The target was archaeal translation initiation factor 1A: MTEDKSAQQKKAPLPRTAEGEIIRVPLPKKDELMGVVEKLLGNARMYVRCTDGKKRLGRVPGGKRRALYIREGNLVIVKPWEYEEDTKCDIVYKYRKVQVKWLRKNGYLEKLEEEF

The starting binder was this nanobody, numbered sequentially like the target: QVQLVESGGGLVQAGGSLRLSCAASGRTSLIQGMGWFRQAQGKEREFVATIIKSDGSTYYTNSVKGRFTISRDDATNTVYLQMNSLKPEDTAIYYCAAARVVYAGLLERPELYHYWGQGTQVTVSS

In silico complex, binder last:
Amino acid sequence: MTEDKSAQQKKAPLPRTAEGEIIRVPLPKKDELMGVVEKLLGNARMYVRCTDGKKRLGRVPGGKRRALYIREGNLVIVKPWEYEEDTKCDIVYKYRKVQVKWLRKNGYLEKLEEEF
Amino acid sequence: QVQLVESGGGLVQAGGSLRLSCAASGRTSLIQGMGWFRQAQGKEREFVATIIKSDGSTYYTNSVKGRFTISRDDATNTVYLQMNSLKPEDTAIYYCAAARVVYAGLLERPELYHYWGQGTQVTVSS
């Protein structure tokens, strides 16, 4: 008898556009974490508080113009740097508002909201 | 552990003004946003205004824009709501609320606020 992997995916339905198209909600890969942007520092850098409880200096790969669209309070996926993995990361994805609502409803944001 | 205490409610004539205060105490370093909700009798609690700790940005529900102003005194961990040009439909219990995490675009949702005060009554007579 083997456990069915689908039994671990009892999640709320994915959000849809006005046209009825499914809005996908990517999850972090094994080397990635979620985080919330707490402070913009300029020059495509920002502090991100991550789901592992660590605060990292994050940056947006590929130039400063993409960083101009990230705001404080945005939920992001980050990839910690191989060498300084506790303190630095690259920002690799920014969630849309509807995706944040879905993630919170499904319990993915509980570690960000814990009182320590 | 954060405690929020509101003050400044009362009875006022339409067109008048009131200033609400909310003092935060305890582990206030946990707070990333503070704001106000209100609940009229028989209605759900609704968003009024929030101010963000990190950059001082302010957000208001549409019905109060231009009439209400939220502000924060960082030295005392106190948030104020200046309410001008009050209308009878502003009558409600006003609650101070604080969030440990602020998600952009979701400030209007009461379930995203982790600490709540006991509320202060504002009554606007016609």

Every structure and outcome described here was computed, and none was measured.

## Step 1: Positions 55 and 109

D to G at position 55 in CDR2 was scored with R to L at position 109 in CDR3. The predicted verdict was a gain.

Binder D55 had sat against target E72, and binder R109 near target K101, each beside a like charge. G55 only grazed E72, and the new leucine found no lasting partner. Relief from repulsion probably outweighed the loss of binder H114's hydrogen bond to target E113, though neither swap was tested alone. Both entered the template, the best design so far.

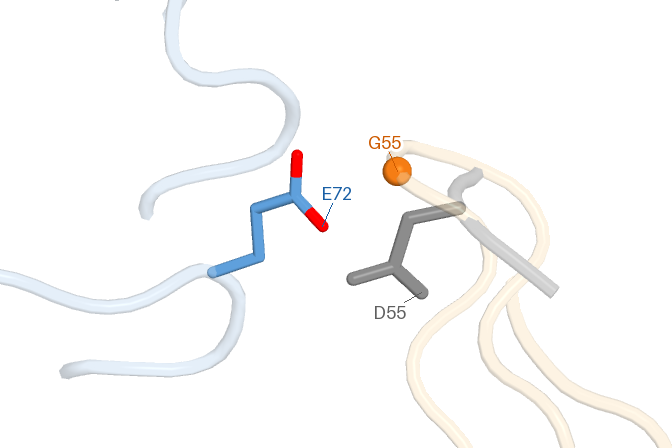
D to G at position 55 beside target E72, with the old residue gray, the new one orange and the target blue. Dashes in these pictures mark polar contacts in a single prediction; the text counts only contacts that most of the models share.

## Step 2: Positions 30 and 103

For L to R at position 30 in CDR1 and Y to T at position 103 in CDR3, the predicted binding outlook was strongly negative.

Binder L30 had rested on target E115, while binder Y103 lay against target V36, V100, L109 and E113 and hydrogen-bonded to E113. The variant could not be placed reliably, so its contacts were unknown. Threonine was plausibly too small for that largely hydrophobic patch.

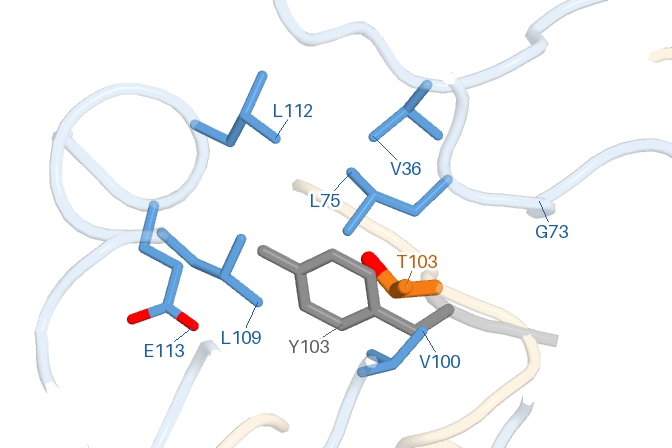
Y to T at position 103, with target V36, V100, L109 and E113.

## Step 3: Positions 54 and 100

For the variant with S to T at position 54 and R to F at position 100, binding was predicted to be worse.

In CDR2, T54 kept serine's hydrogen bond to the backbone of target E38. In CDR3, F100 still touched target E115 but lost arginine's salt bridge to it and hydrogen bond to the target E113 backbone. Removing a positive charge beside this acidic stretch seemed the likelier cause.

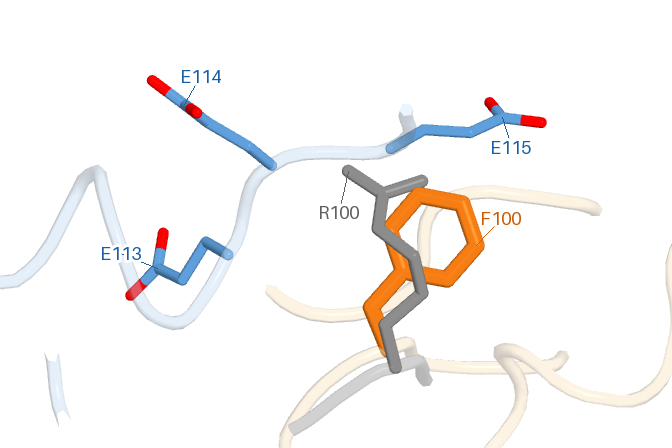
R to F at position 100, with target E113, E114 and E115.

## Step 4: Positions 105 and 106

With G to Q at position 105 and L to I at position 106, both in CDR3, the binder was predicted to grip the target better.

G105 had offered only a backbone hydrogen bond to target K97. Q105 lay against target N74, K97 and V100 and hydrogen-bonded to the backbones of target L75 and Y95. I106 kept leucine's contacts with target V100 and K101, though not K97. CDR2 gained contacts with target E38 and E72, while binder R27 and V101 lost some of theirs. Glutamine's amide, both donor and acceptor, probably suited the exposed backbone, but its share was not isolated. Both swaps joined the template.

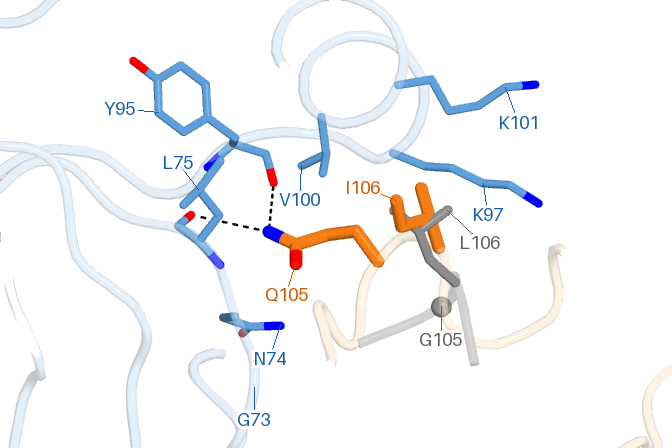
G to Q at position 105 and L to I at position 106, with target N74, L75, Y95, K97, V100 and K101.

## Step 5: Positions 59 and 103

Y to Q at position 59 in CDR2 was scored with Y to M at position 103. The computed verdict was a large loss.

Binder Q59 dropped tyrosine's hydrogen bond to the target E72 backbone. Binder Y103 had by now also reached target L75 and R104, whereas M103 touched only target L109 and E113, with no hydrogen bond. Methionine is hydrophobic, but the missing ring and hydroxyl may both have mattered.

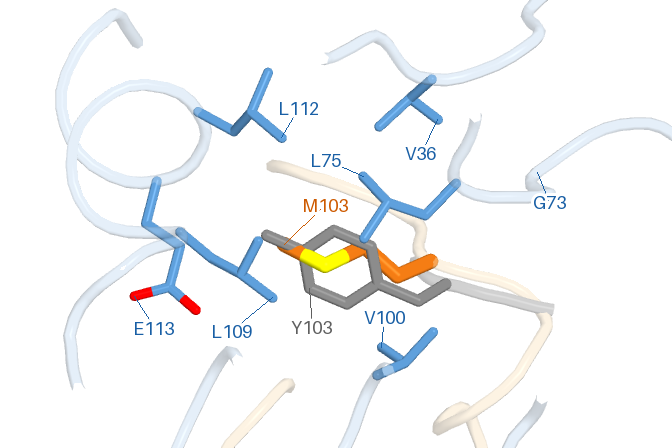
Y to M at position 103, with target V36, L75, V100, L109 and E113.

## Step 6: Positions 30 and 103

For L to Y at position 30 and Y to W at position 103, the modelled binding outlook was much poorer.

Binder Y30 lost hold of target E115. W103 kept the hydrogen bond to target E113 and reached target L112, but left target V100 and R104. Binder E111 also lost its bond to R104. The bigger ring may have fitted the patch badly, although position 30 could have contributed.

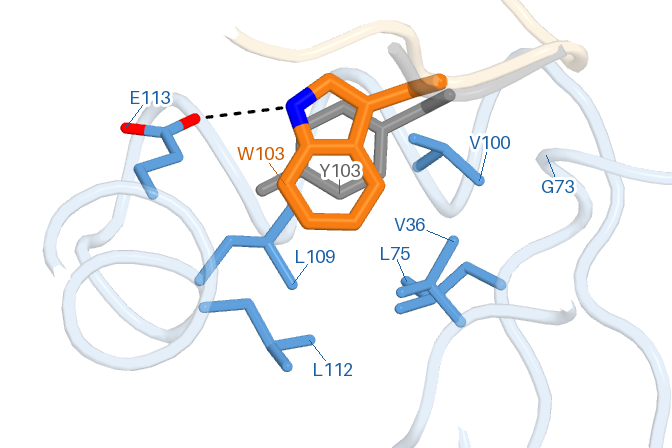
Y to W at position 103, with target V36, L75, V100, L112 and E113.

## Step 7: Positions 30 and 56

For the variant with L to D at position 30 and G to L at position 56, weaker binding was predicted.

Binder D30 gave up the contact with target E115, perhaps through charge repulsion. Binder L56 lost glycine's backbone hydrogen bond to target E72, and its neighbours G55 and S54 lost bonds to target E72 and E38, respectively. The loop may have needed glycine's flexibility.

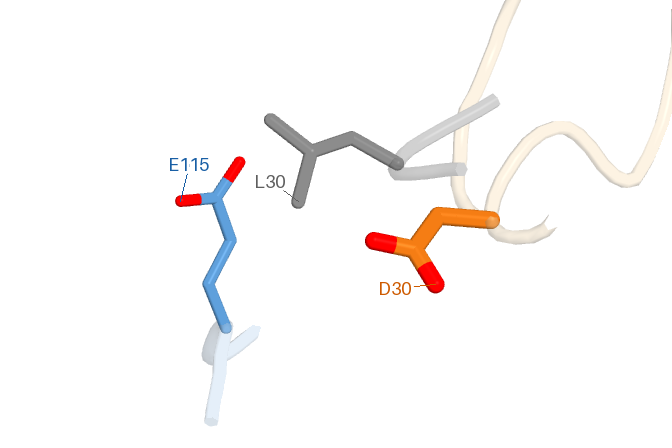
L to D at position 30, with target E115.

## Step 8: Positions 111 and 112

With E to Q at position 111 and L to Y at position 112, both in CDR3, the binder was expected to grip far less well.

Binder Q111 lost the backbone hydrogen bond to target R104, while Y112 leaned on that arginine, which leucine had only brushed. These modest changes did not explain so large a drop.

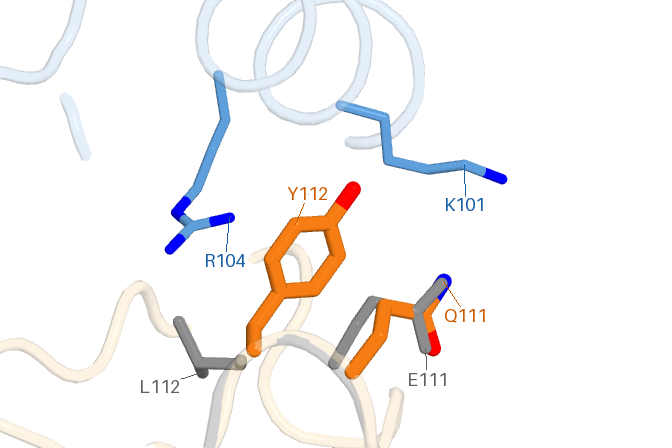
E to Q at position 111 and L to Y at position 112, with target K101 and R104.

## Step 9: Positions 100 and 105

R to F at position 100 was scored with Q to R at position 105. The predicted verdict was a heavy loss.

No dependable model of the complex emerged. Binder R100 had only skimmed target E113 and E115 in this template, whereas Q105 was closely engaged. A longer, positive side chain near target K97 might have disrupted glutamine's site, but F100 had also featured in an earlier loss.

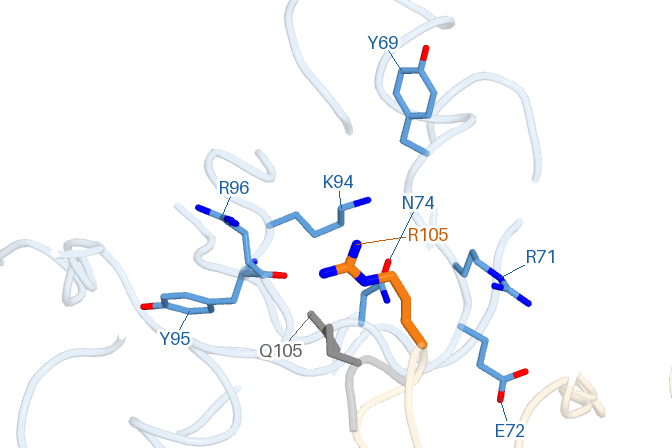
Q to R at position 105, overlaid on the template's pose, with target R71, N74, Y95 and R96.

## Step 10: Positions 52 and 54

For I to F at position 52 and S to D at position 54, both in CDR2, the computed binding outlook was neutral.

Binder F52 kept isoleucine's contact with target E72 and added target G73. D54 lost serine's hydrogen bonds to target E38 and E72 and put a like charge beside E38. The extra packing may have offset that cost. The template stayed unchanged.

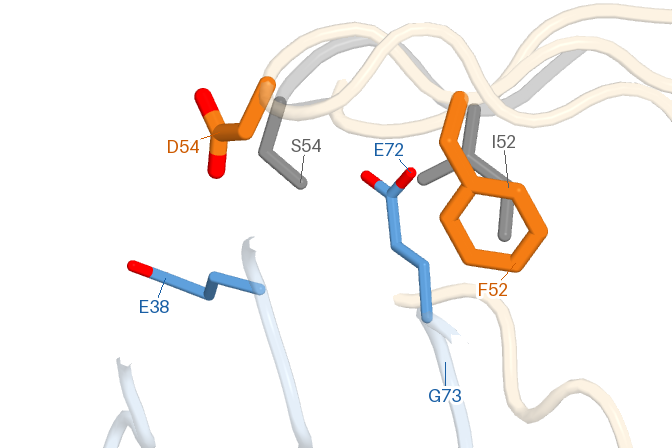
I to F at position 52 and S to D at position 54, with target E38, E72 and G73.

## Step 11: Positions 54 and 106

For the variant with S to I at position 54 and I to G at position 106, modelled binding was far worse.

Binder I54 touched target E38 without serine's hydrogen bonds, and binder G55 and G56 lost theirs to target E72. G106 had no side chain to cover target V100 and K101. Both loops apparently suffered, despite new contacts that included a salt bridge from binder E111 to target K101.

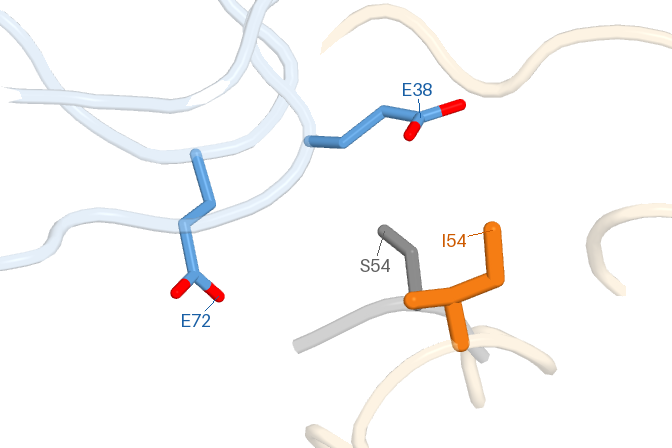
S to I at position 54, with target E38 and E72.

## Step 12: Positions 101 and 103

With V to N at position 101 and Y to V at position 103, the binder's predicted grip was much weaker.

Binder N101 traded valine's packing against target E113 for hydrogen bonds to target R49 and the target L112 backbone. Binder V103 scarcely reached the patch that tyrosine had filled. The new polar bonds seemingly could not replace the ring.

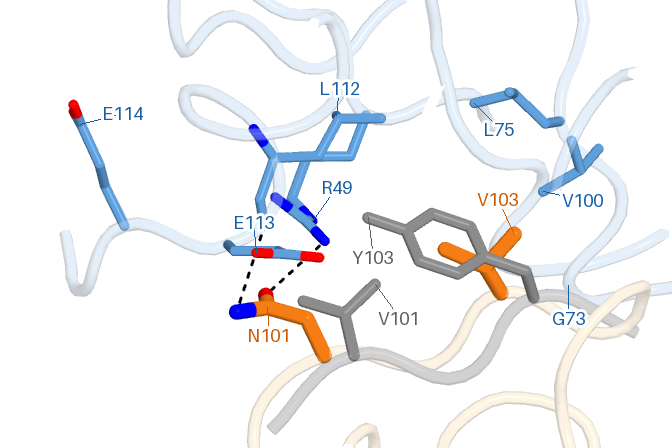
V to N at position 101 and Y to V at position 103, with target R49, L75, V100, L112 and E113.

## Step 13: Positions 54 and 56

S to T at position 54 was scored with G to N at position 56. The predicted verdict was neutral, and neither swap was kept.

Binder T54 preserved the hydroxyl and serine's contacts with target E38 and E72, adding a backbone hydrogen bond to E72. Binder N56 lost glycine's bond to that same glutamate, so the changes may have cancelled.

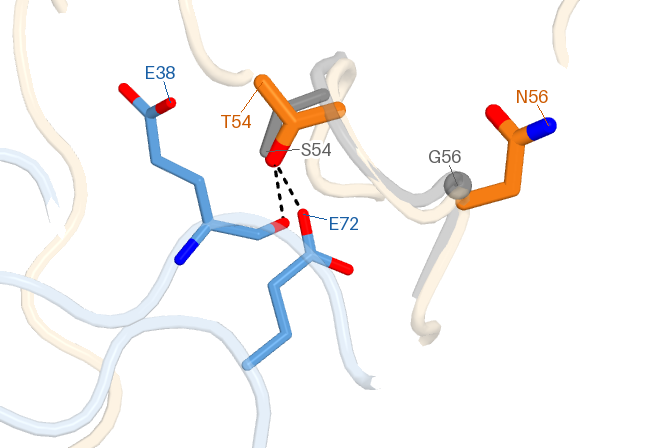
S to T at position 54 and G to N at position 56, with target E38 and E72.

## Step 14: Positions 57 and 59

For S to L at position 57 and Y to R at position 59, the predicted binding outlook was sharply negative.

Binder S57 had hydrogen-bonded to target E72 through both backbone and side chain, and binder Y59 had bonded to its backbone. L57 hardly met E72, R59 found no stable partner, and binder I52, S54 and G56 lost contacts with it too. A nearby positive charge was apparently no substitute for well-placed hydroxyls.

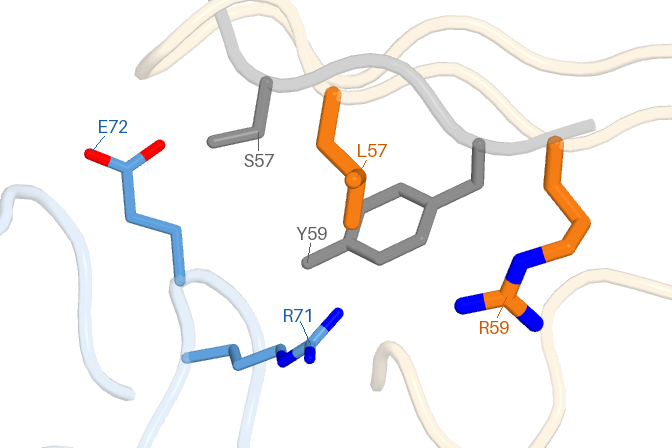
S to L at position 57 and Y to R at position 59, with target R71 and E72.

## Step 15: Positions 52 and 57

For the variant with I to N at position 52 and S to T at position 57, binding was computed to be worse.

Binder N52 replaced packing against target E72 with a hydrogen bond. T57 kept the side-chain bond to E72 but lost serine's backbone bond and packing, and binder S54 and G56 lost their bonds to it. Even these polar swaps seemed to disturb the loop's fit.

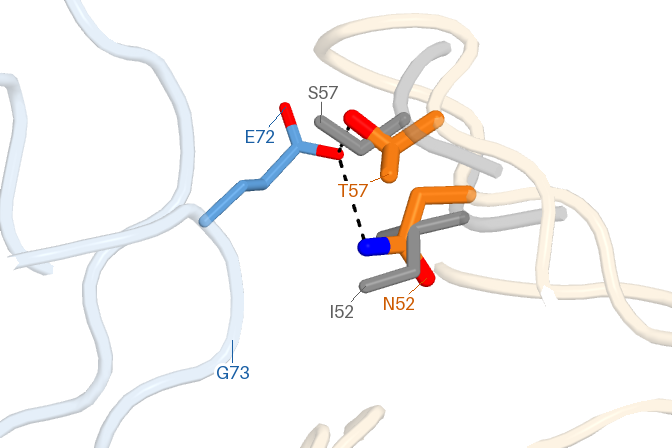
I to N at position 52 and S to T at position 57, with target E72 and G73.

## Step 16: Positions 54 and 105

With S to Y at position 54 and Q to F at position 105, the binder was predicted to hold the target far more weakly.

Binder Y54 rested against target K39 and E72 without serine's hydrogen bonds, and the backbone of binder residues 55 to 57 let go of E72. F105 retained only the contact with target K97, lacking an amide to bond to the target's backbone. Bulky rings probably suited these polar sites poorly.

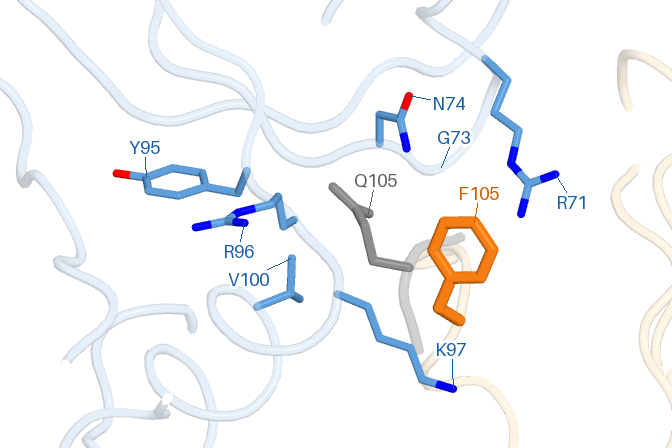
Q to F at position 105, with target N74, Y95, K97 and V100.

## The resulting design

The best design overall was the template from step 4: QVQLVESGGGLVQAGGSLRLSCAASGRTSLIQGMGWFRQAQGKEREFVATIIKSGGSTYYTNSVKGRFTISRDDATNTVYLQMNSLKPEDTAIYYCAAARVVYAQILELPELYHYWGQGTQVTVSS

It carried G55, Q105, I106 and L109 and was predicted to bind far better than the starting nanobody, with moderate confidence in the modelled interface.

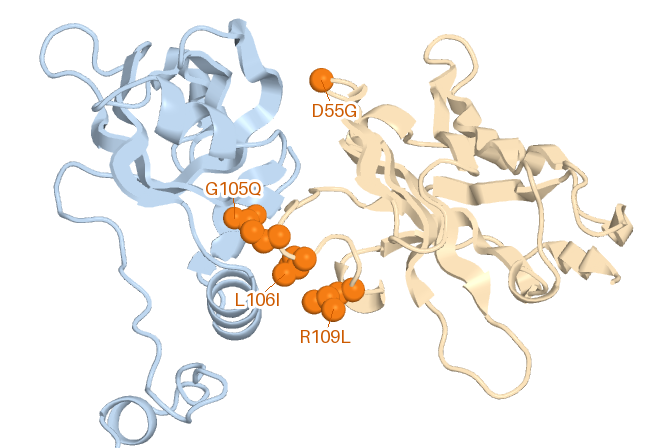
The whole final complex, with the target pale blue, the binder pale orange and side chains that differ from the start as orange spheres.

## What the predictions favored

In CDR3, the predictions favored tyrosine at position 103, covering the patch around target V36, L75, V100 and L109 while hydrogen-bonding to target E113. Every variant that replaced it fared far worse. They also favored glutamine at 105, reaching the backbones of target L75 and Y95, and an aliphatic side chain at 106 against target V100 and K101.

In CDR2, they favored small residues whose backbones and hydroxyls surrounded target E72: serine or possibly threonine at 54, glycine at 55 and 56, and serine at 57. These were flanked by a hydrophobic residue at 52 and tyrosine at 59.

Because swaps came in pairs, these preferences remained inferences. On that footing, the things to avoid were an acid at binder position 55, a positive charge at 109, bulky hydrophobic side chains at 54, 56 or 57, and the loss of the amide at 105 or the tyrosine at 103.